The target is a DNA-formamidopyrimidine glycosylase family protein from Acetobacteraceae.

Target sequence: MPELPEVETVMRGMRVHLEGHTISHASTHHTGLRWPFPPGLAKALSGRRVGGFARRGKYILITLSGGMVALLHLGMSGRIVLSRPDADEPVAPPARPAHLVIETRAGARCGLVDPRRFGMVDLV

Starting nanobody, numbered sequentially along its chain: QVQLVESGGGLVQAGGSLRLSCAASGFTSEPVLLAWYRQAPGKEREWVAAIIPVLRQIKYADSVKGRFTISRDNAKNTVYLQMNSLKPEDTAVYYCYVIADGRYWGQGTQVTVSA

Predicted starting complex, target first:
């Protein structure tokens, strides 16, 4: 279960992989988490530059180009799985499909895995 | 226990103004997002305006930019939407939306703009 220090660590890891990069592709699995994903979430994310990160409580806020902001809550079971294009680690498939995947033009990949679907994704 | 109560809707002629209020109570933590959404008949609910306190940002949908102003009175726990230069296409049910210790919607208030 992510606590405040764990959420901060997750956000910093996401920042290292994503900040300043353009999303080349996004995809979703299932219709949502605790609530439905915003309509057209994957399409809305594609092509956007990641501008920065902030945290408020257990919420991670991601600023995107065009003035858009994504809000992310990991709930009780949510995890962020990150990979870099130049990592030497073996590419093992995750044990569970990611509910949201973001890939950058530089080849970084960010997957939200939330087996109990108690988290949240919103876009404004 | 958390309650959002919208008010200030009504019937107004095109070019007119209305001010919506959303009284918020029962929160135990500071809001992450305070927003207004609207839903016209037969359409999907759409975002209108938002305050994102941690980012010190106030944001508007392109369709309302320059005409609508979102604001907040922390002492009264109230979010406002000042709607000026109203058009018939602004006709909708307007919903207050808050993310704090949870995700909450108000009941909605009807705004009808006649030609």
């Amino acid at each position: 279960m992510p606590e405040l220090p764990e959420v901060e660590t997750v956000m910093r890891g996401m920042r290292v992989h994503l900040e300043g990069h353009t999303i080349s592709h996004a995809s979703t699995h299932h219709t949502g988490l605790r609530w439905p994903f915003p309509p057209g979430l994957a399409k809305a994310l594609s092509g956007r530059r990641v501008g920065g990160f902030a945290r408020r409580g257990k919420y991670i806020l991601i600023t995107l180009s065009g003035g858009m902001v994504a809000l992310l809550h990991l709930g009780m079971s949510g995890r962020i799985v990150l990979s870099r294009p130049d990592a030497d680690e073996p590419v093992a498939p995750p044990a569970r499909p990611a509910h949201l995947v973001i890939e950058t033009r530089a080849g970084a990949r960010c997957g939200l895995v939330d087996p109990r679907r108690f988290g949240m994704v919103d876009l404004v | 226990q958390v309650q959002l109560v919208e008010s200030g809707g009504g019937l107004v002629q095109a070019g007119g103004s209305l001010r919506l209020s959303c009284a918020a109570s029962g929160f135990t933590s500071e809001p992450v997002l305070l927003a207004w959404y609207r839903q016209a008949p037969g359409k999907e609910r759409e975002w209108v305006a938002a305050i994102i306190p941690v980012l010190r940002q106030i944001k508007y949908a392109d369709s309302v930019k320059g005409r609508f102003t979102i604001s907040r009175d922390n002492a009264k726990n109230t979010v406002y939407l000042q709607m000026n230069s109203l058009k018939p296409e602004d006709t909708a049910v307007y919903y207050c939306y808050v993310i704090a210790d949870g995700r909450y919607w108000g009941q909605g208030t009807q705004v009808t703009v006649s030609a």

All structures here, and all verdicts on whether an edit strengthens, weakens or preserves binding, come from computation rather than measurement.

Round 1 makes I99L, G102K and R103T in the binder's CDR3, and the result is a large predicted loss. In the starting design, I99 rests on target Y59 and M120, R103 lies against target W35, and G102 only grazes Y59. The variant cannot be placed reliably on the target. Threonine may be too short to reach W35, but any of the edits could be responsible.

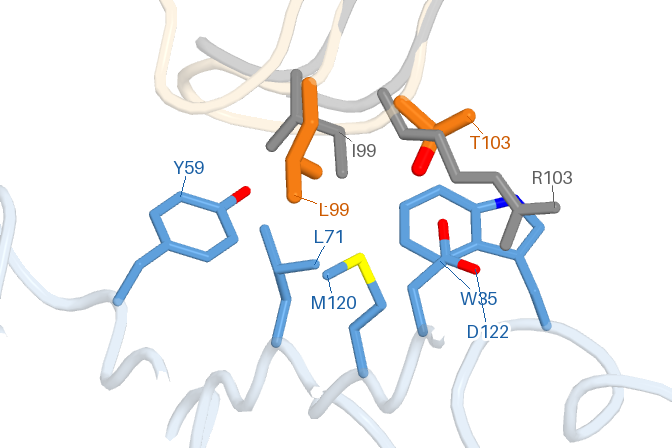
I99L and R103T laid onto the earlier pose near target W35, Y59 and M120, with old side chains gray, new ones orange and target residues blue. The close-ups each come from a single predicted structure, whose polar contacts are dashed; some don't hold up in repeat predictions, and the text doesn't count them.

Round 2 tries E30N and L33R in CDR1, and predicted affinity decreases sharply. Binder E30 had leaned on target R56, and L33 on target V124. No dependable pose emerges, plausibly because arginine brings a charge into a hydrophobic contact.

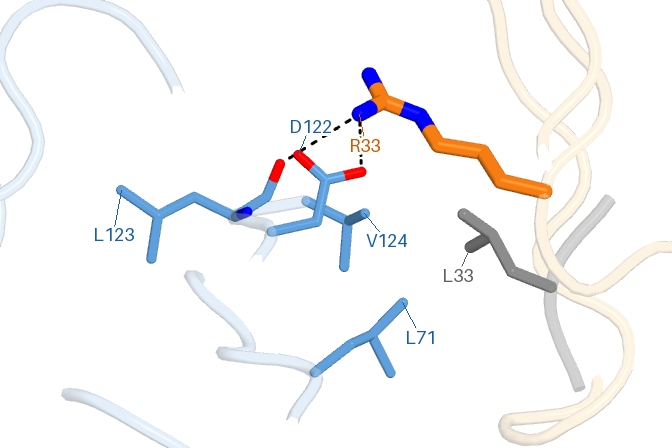
L33R beside target L71, D122 and V124.

Round 3 combines V32Y, V54S and A100Y, one in each CDR, and is computed to be strongly unfavorable. Both binder valines had covered target R56 and L61, with V32 also meeting target Y59, which A100 only brushes. The new binding mode is uncertain, but tyrosine may crowd position 32 while serine removes nonpolar surface.

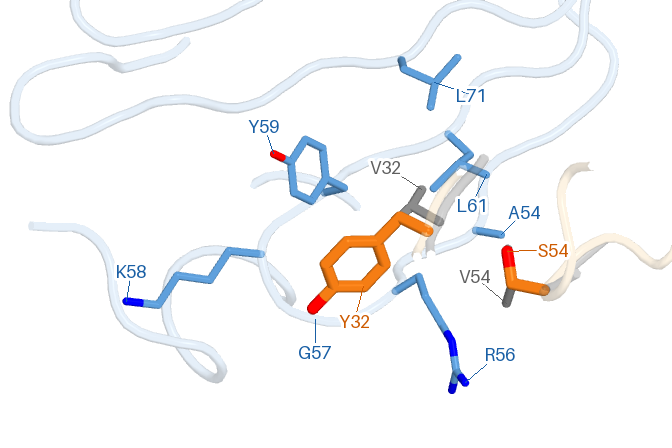
V32Y and V54S near target R56, Y59 and L61.

In round 4, E30D, L55E and A100G give a large predicted loss. Binder L55, in CDR2, had nestled among target L61, T63 and V69. Burying a carboxylate on that mostly nonpolar patch should be costly, though without a trustworthy pose this remains an inference.

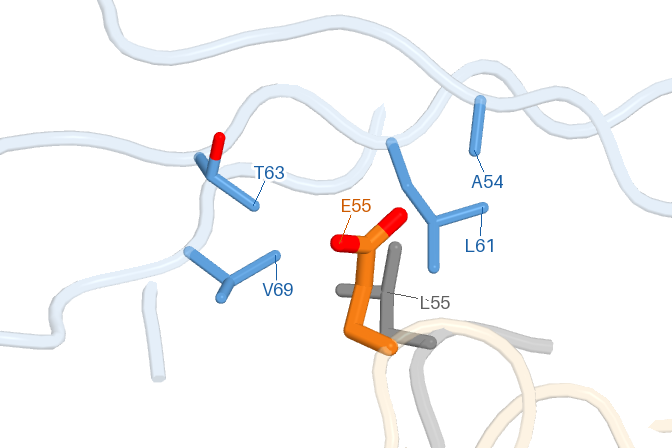
L55E facing target L61, T63 and V69.

Round 5 pairs V32Y with L33A, and predicted affinity falls steeply. These CDR1 neighbors had spanned target R56, Y59, L61 and V124. The variant finds no convincing placement, perhaps because one side chain overfills its space while the other falls short of V124.

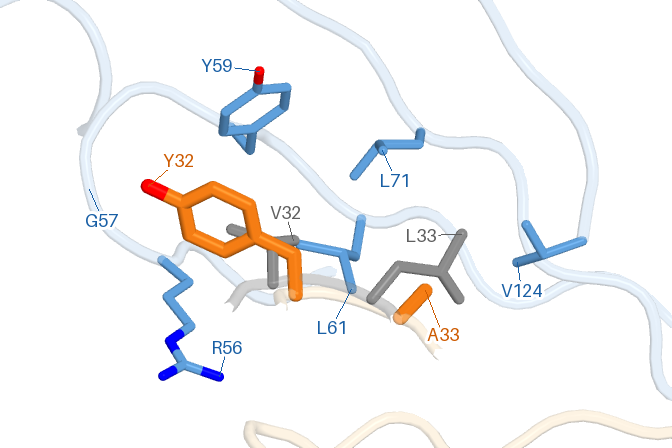
V32Y and L33A with target R56, Y59, L61 and V124.

Round 6 introduces L33N, Y97E and R103E, a set computed to be highly unfavorable. Binder Y97, in CDR3, had hydrogen-bonded to target D122, while L33 and R103 met target V124 and W35. The new contacts cannot be assigned, but two glutamates near D122 could repel it, and asparagine is a poor substitute for leucine's nonpolar surface.

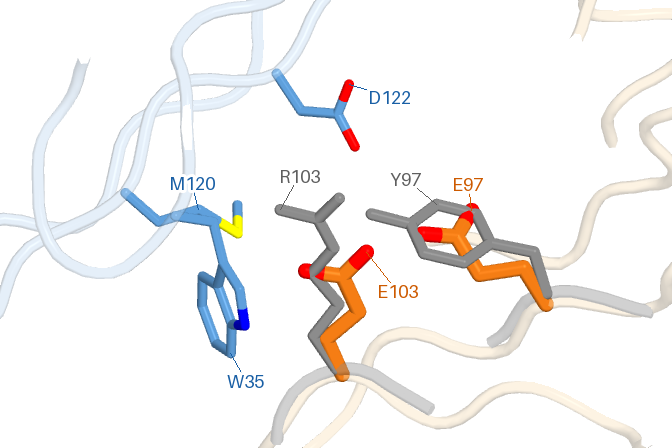
R103E and Y97E laid onto the earlier pose near target W35, M120 and D122.

Round 7 makes Q57E and A100D, leaving predicted affinity about the same. Binder position 57 skims target V69 and position 100 skims target Y59, both before and after, so these peripheral sites probably leave the new charges in water. Elsewhere, binder E30 adds a backbone hydrogen bond with target R56 and binder R103 reaches target M120, without net benefit. The starting design remains the current lead.

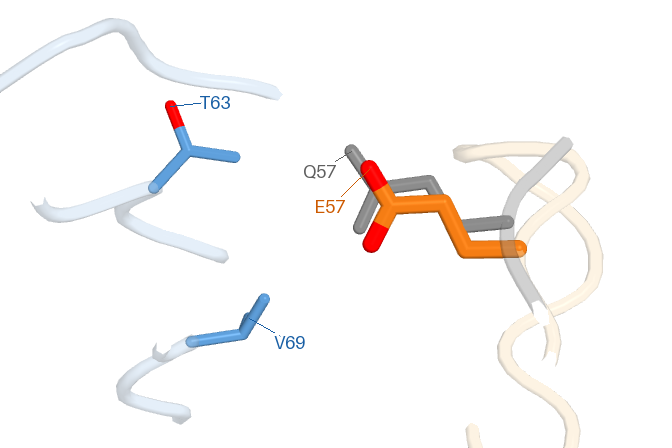
Q57E next to target T63 and V69.

Round 8 changes CDR2 with I52L, L55F and K59N, producing a large predicted gain. L52 keeps target V69 and also reaches target V124. F55 retains the old leucine's contacts and adds target A54. N59 preserves the hydrogen bond to the backbone of target G67, forms another to the backbone of V124, and sits against that residue.

Binder W47 and A50 also close in on V124, and binder L33 picks up target L71, although binder E30 loses its packing against target R56, as does binder V54 against target L61. A snugger enclosure of V124 is a plausible explanation, but no single edit is isolated. All three carry forward in the current lead.

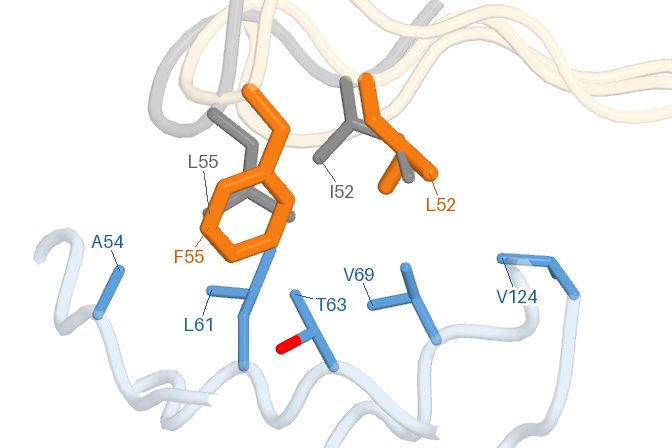
L55F and I52L among target A54, L61, T63, V69 and V124.

Round 9 applies V32T, F55G and A100Y, and predicted affinity decreases greatly. Glycine gives up all the packing of binder F55, and T32 keeps target R56 but lets go of L61. Binder L33 also loses target L71, while Y100 still only grazes target Y59. New polar contacts, including a salt bridge from binder R103 to target D122, apparently cannot repay the lost hydrophobic cover.

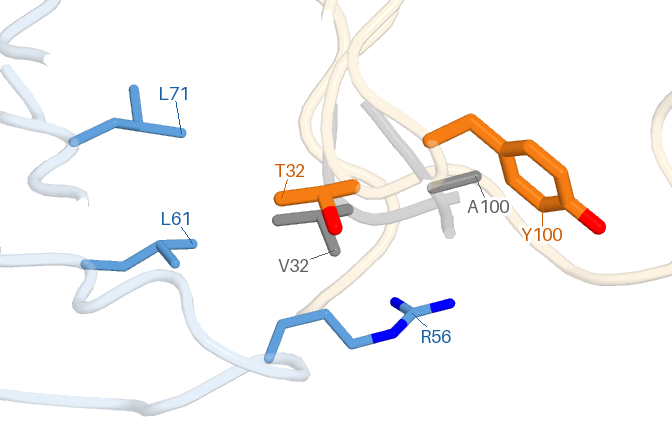
V32T and A100Y, with target R56, L61 and L71.

Round 10, with L52M and F55T, is computed to be very unfavorable. The replaced side chains had together covered target A54, L61, T63, V69 and V124. No reliable complex is obtained; threonine may be too small and polar for this surface, and flexible methionine may fit less neatly than leucine.

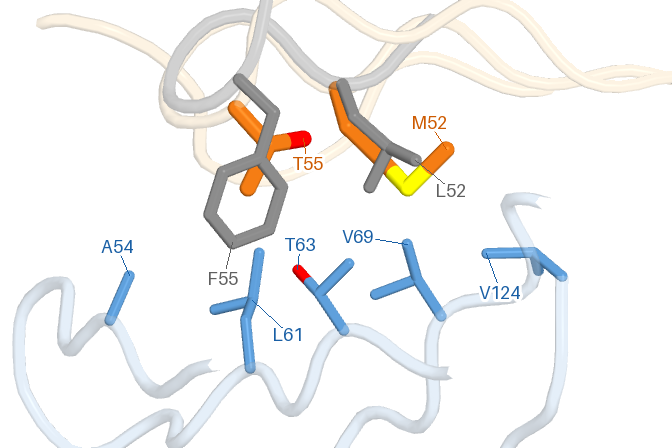
L52M and F55T over target L61, T63, V69 and V124.

Round 11 brings A50V, F55R and R103N, and a large predicted loss follows. In the current lead, A50 touches target V124, and R103 hydrogen-bonds to target Y59 while lying against it and M120. The variant's placement is unresolved. Crowding at 50, charge at 55 and shortened reach at 103 are all possible causes.

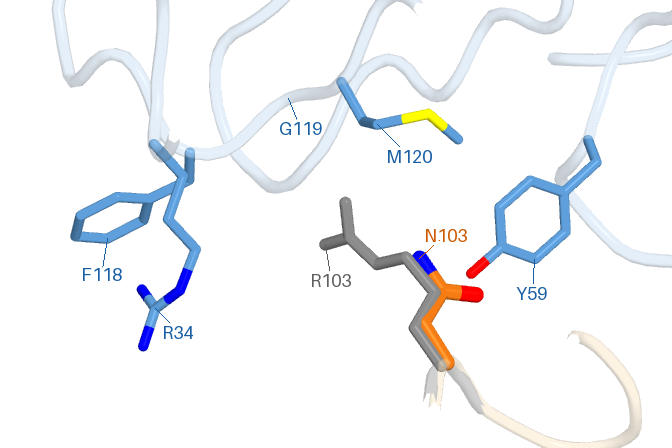
R103N laid onto the earlier pose near target Y59 and M120.

Round 12 tests L52W, F55M and N59F, and predicted affinity drops heavily. Phenylalanine cannot make asparagine's side-chain hydrogen bonds, and two new aromatic groups may overfill the space around target V124. There is no credible pose in which to check either idea.

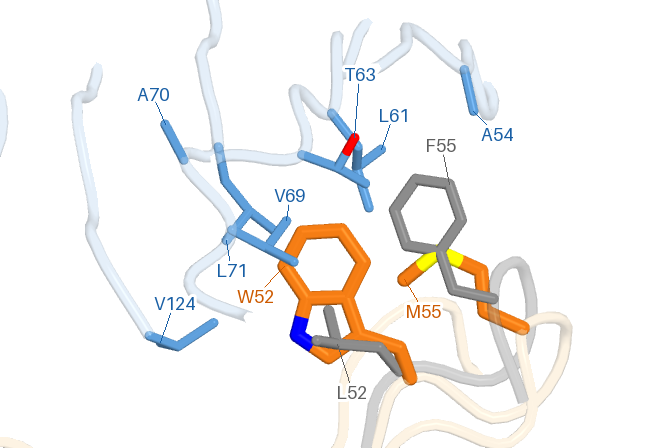
L52W and F55M laid onto the earlier pose by target L61, V69 and V124.

Round 13 makes F55L and Y97N, and predicted affinity increases. The restored leucine gives up target A54 but holds L61, T63 and V69. Binder Y97 had been only just touching target D122, and N97 has no persistent target contact. Meanwhile binder R103 forms a salt bridge with D122, and E44 in the binder's framework meets target P39. Removing the tyrosine may make room for that bridge, though the two edits are not tested separately. This variant becomes the current lead.

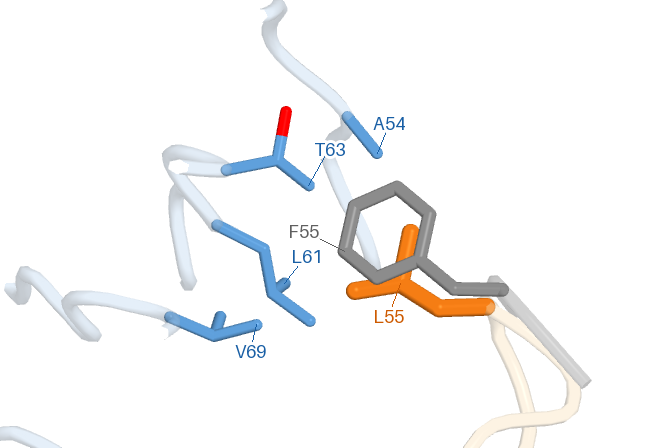
F55L against target A54, L61, T63 and V69.

In round 14, A50L and I99L lead to a large predicted loss. Each keeps its target partners, V124 for position 50 and Y59 and M120 for position 99. The binder's framework, however, loses the hydrogen bond from Y37 to target D122, along with the contacts of E44 with target P39 and W47 with V124. Extra bulk at 50 or altered branching at 99 may push the framework away, outweighing new contacts by binder E30 and A100.

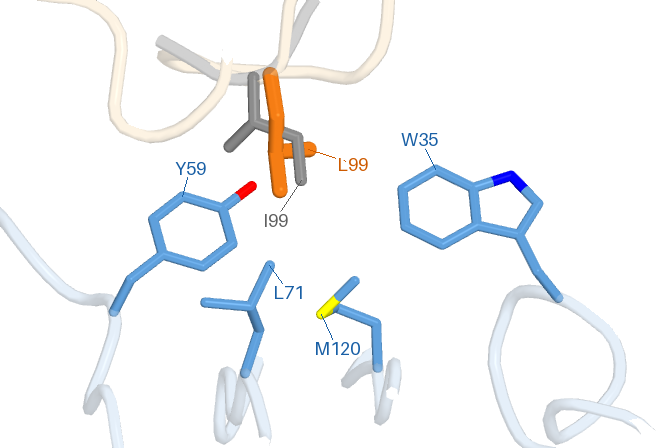
I99L among target W35, Y59, L71 and M120.

Round 15 combines L52N with G102R and is computed to be strongly unfavorable. Where leucine had pressed against target V69 and V124, asparagine merely skims L61 and V69. V124 also loses its contact with binder A50 and its hydrogen bond with binder N59. Position 102 stays marginal, so the polar residue at 52 is the likelier cause.

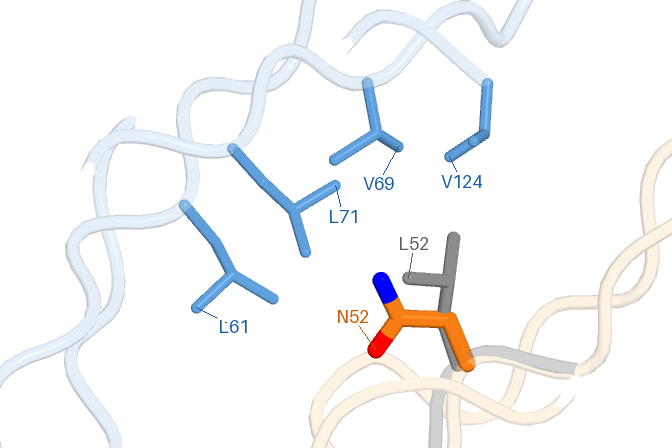
L52N near target L61, V69 and V124.

Round 16 makes L52I, N59K and A100S, and predicted affinity decreases. I52 reaches target V69 but no longer V124. K59 lies against both and still bonds to the target G67 backbone, yet lacks the hydrogen bond to V124. Binder L33 and A50 slip off V124 too, and binder Q57 loses its own bond to G67. S100 remains at the fringe of target Y59.

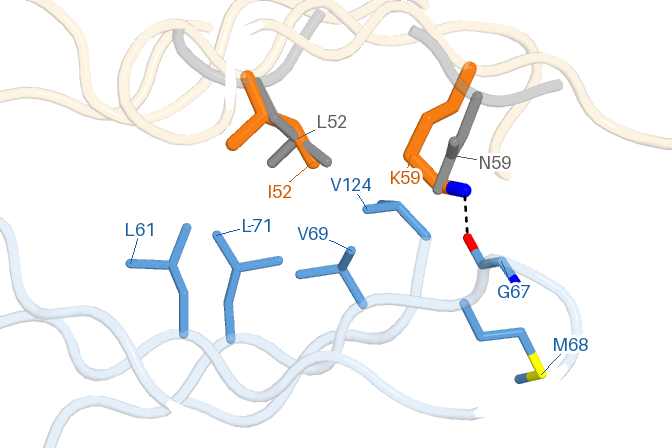
N59K and L52I with target G67, V69 and V124.

Round 17 uses only L52I and N59K, giving a large predicted loss. The same contacts disappear, even though K59 now also touches target M68, which again suggests that the grip on V124 matters. The contacts do not explain why the loss is milder when A100S is included.

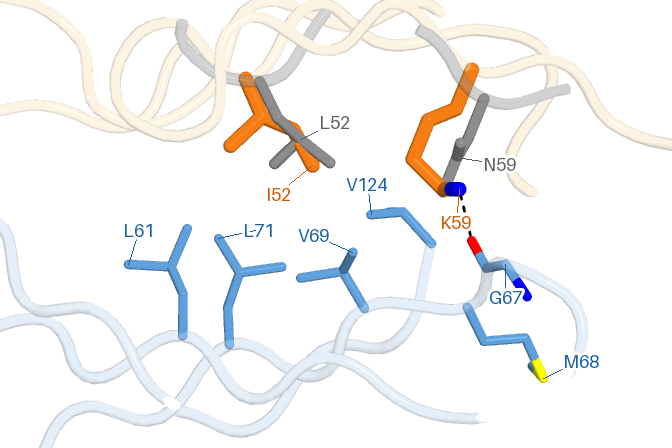
N59K and L52I beside target G67, M68, V69 and V124.

Round 18 pairs E30D with L52I, and predicted affinity is essentially unchanged. Binder position 30 gives up only a glancing contact with target R56, and I52 holds both target V69 and V124. Since isoleucine is tolerated here with binder N59 present, N59K is the probable source of the two preceding losses. The current lead is kept.

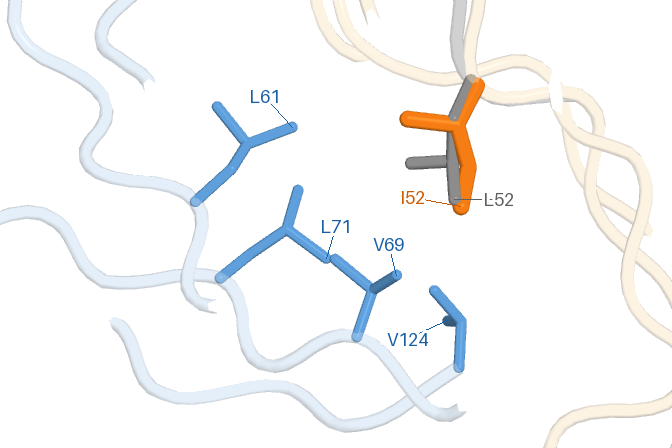
L52I next to target V69 and V124.

Round 19 introduces V32T and G102L, which are computed to be highly unfavorable. Binder V32 had fitted against target R56, Y59 and L61, whereas G102 hardly reached Y59. The variant has no well-defined pose. Threonine resembles valine in size but puts a hydroxyl in place of a methyl, which may suit this site poorly; replacing glycine could also strain CDR3.

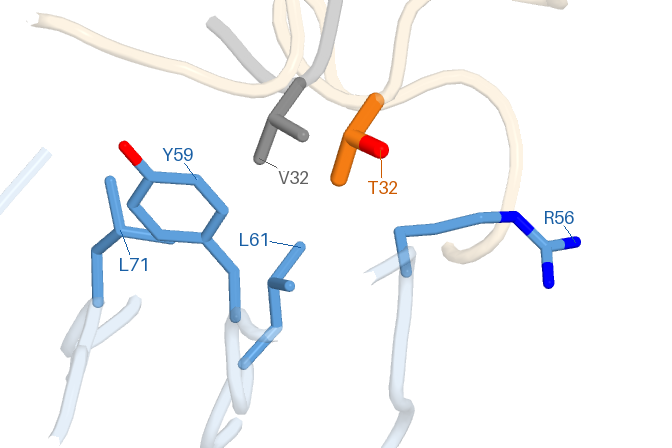
V32T amid target R56, Y59 and L61.

The best design overall is the one from round 13. It differs from the start by I52L, K59N and Y97N, with a large predicted gain in affinity and a confidently modelled interface.

Final sequence: QVQLVESGGGLVQAGGSLRLSCAASGFTSEPVLLAWYRQAPGKEREWVAAILPVLRQINYADSVKGRFTISRDNAKNTVYLQMNSLKPEDTAVYYCNVIADGRYWGQGTQVTVSA

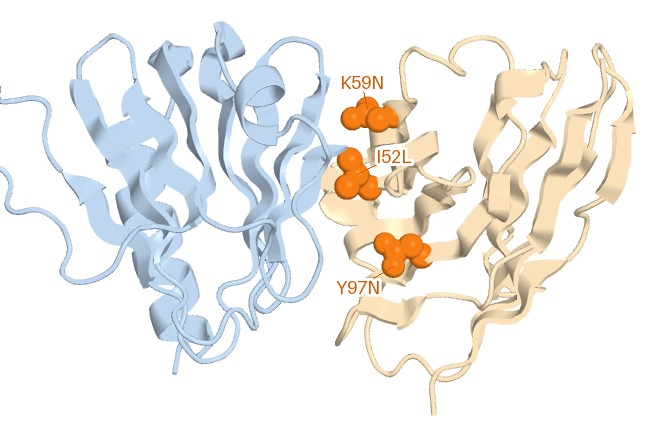
The whole final complex, with the target pale blue, the binder pale orange and side chains that differ from the start as orange spheres.

The predictions favor a binder that covers this target's largely nonpolar strands with moderately sized aliphatic side chains. That means valine at 32 against target R56, Y59 and L61, leucine at 33 against L71 and V124, leucine or isoleucine at 52 against V69 and V124, and isoleucine at 99 against Y59 and M120. At 55, either leucine or phenylalanine can cover target L61, T63 and V69.

Around target V124, they favor a close enclosure that includes binder W47, a small alanine at 50, and an asparagine at 59 that hydrogen-bonds to the target backbone at G67 and V124. Target D122 is served by binder Y37 and by the long, positive R103, which also rests on target W35 and M120. Position 97 needs no direct contact.

Binder positions 30, 57 and 100 accept some acidic substitutions with little predicted effect. The changes to avoid are polar or charged residues at 32, 33, 52 and 55, added bulk at 32, 50 and 52, lysine or phenylalanine at 59, and loss of the arginine at 103. Even leucine at 99 and replacements for glycine at 102 appear only in predicted losses. Each of these came alongside other edits, so the overall pattern is firmer than the verdict on any one substitution.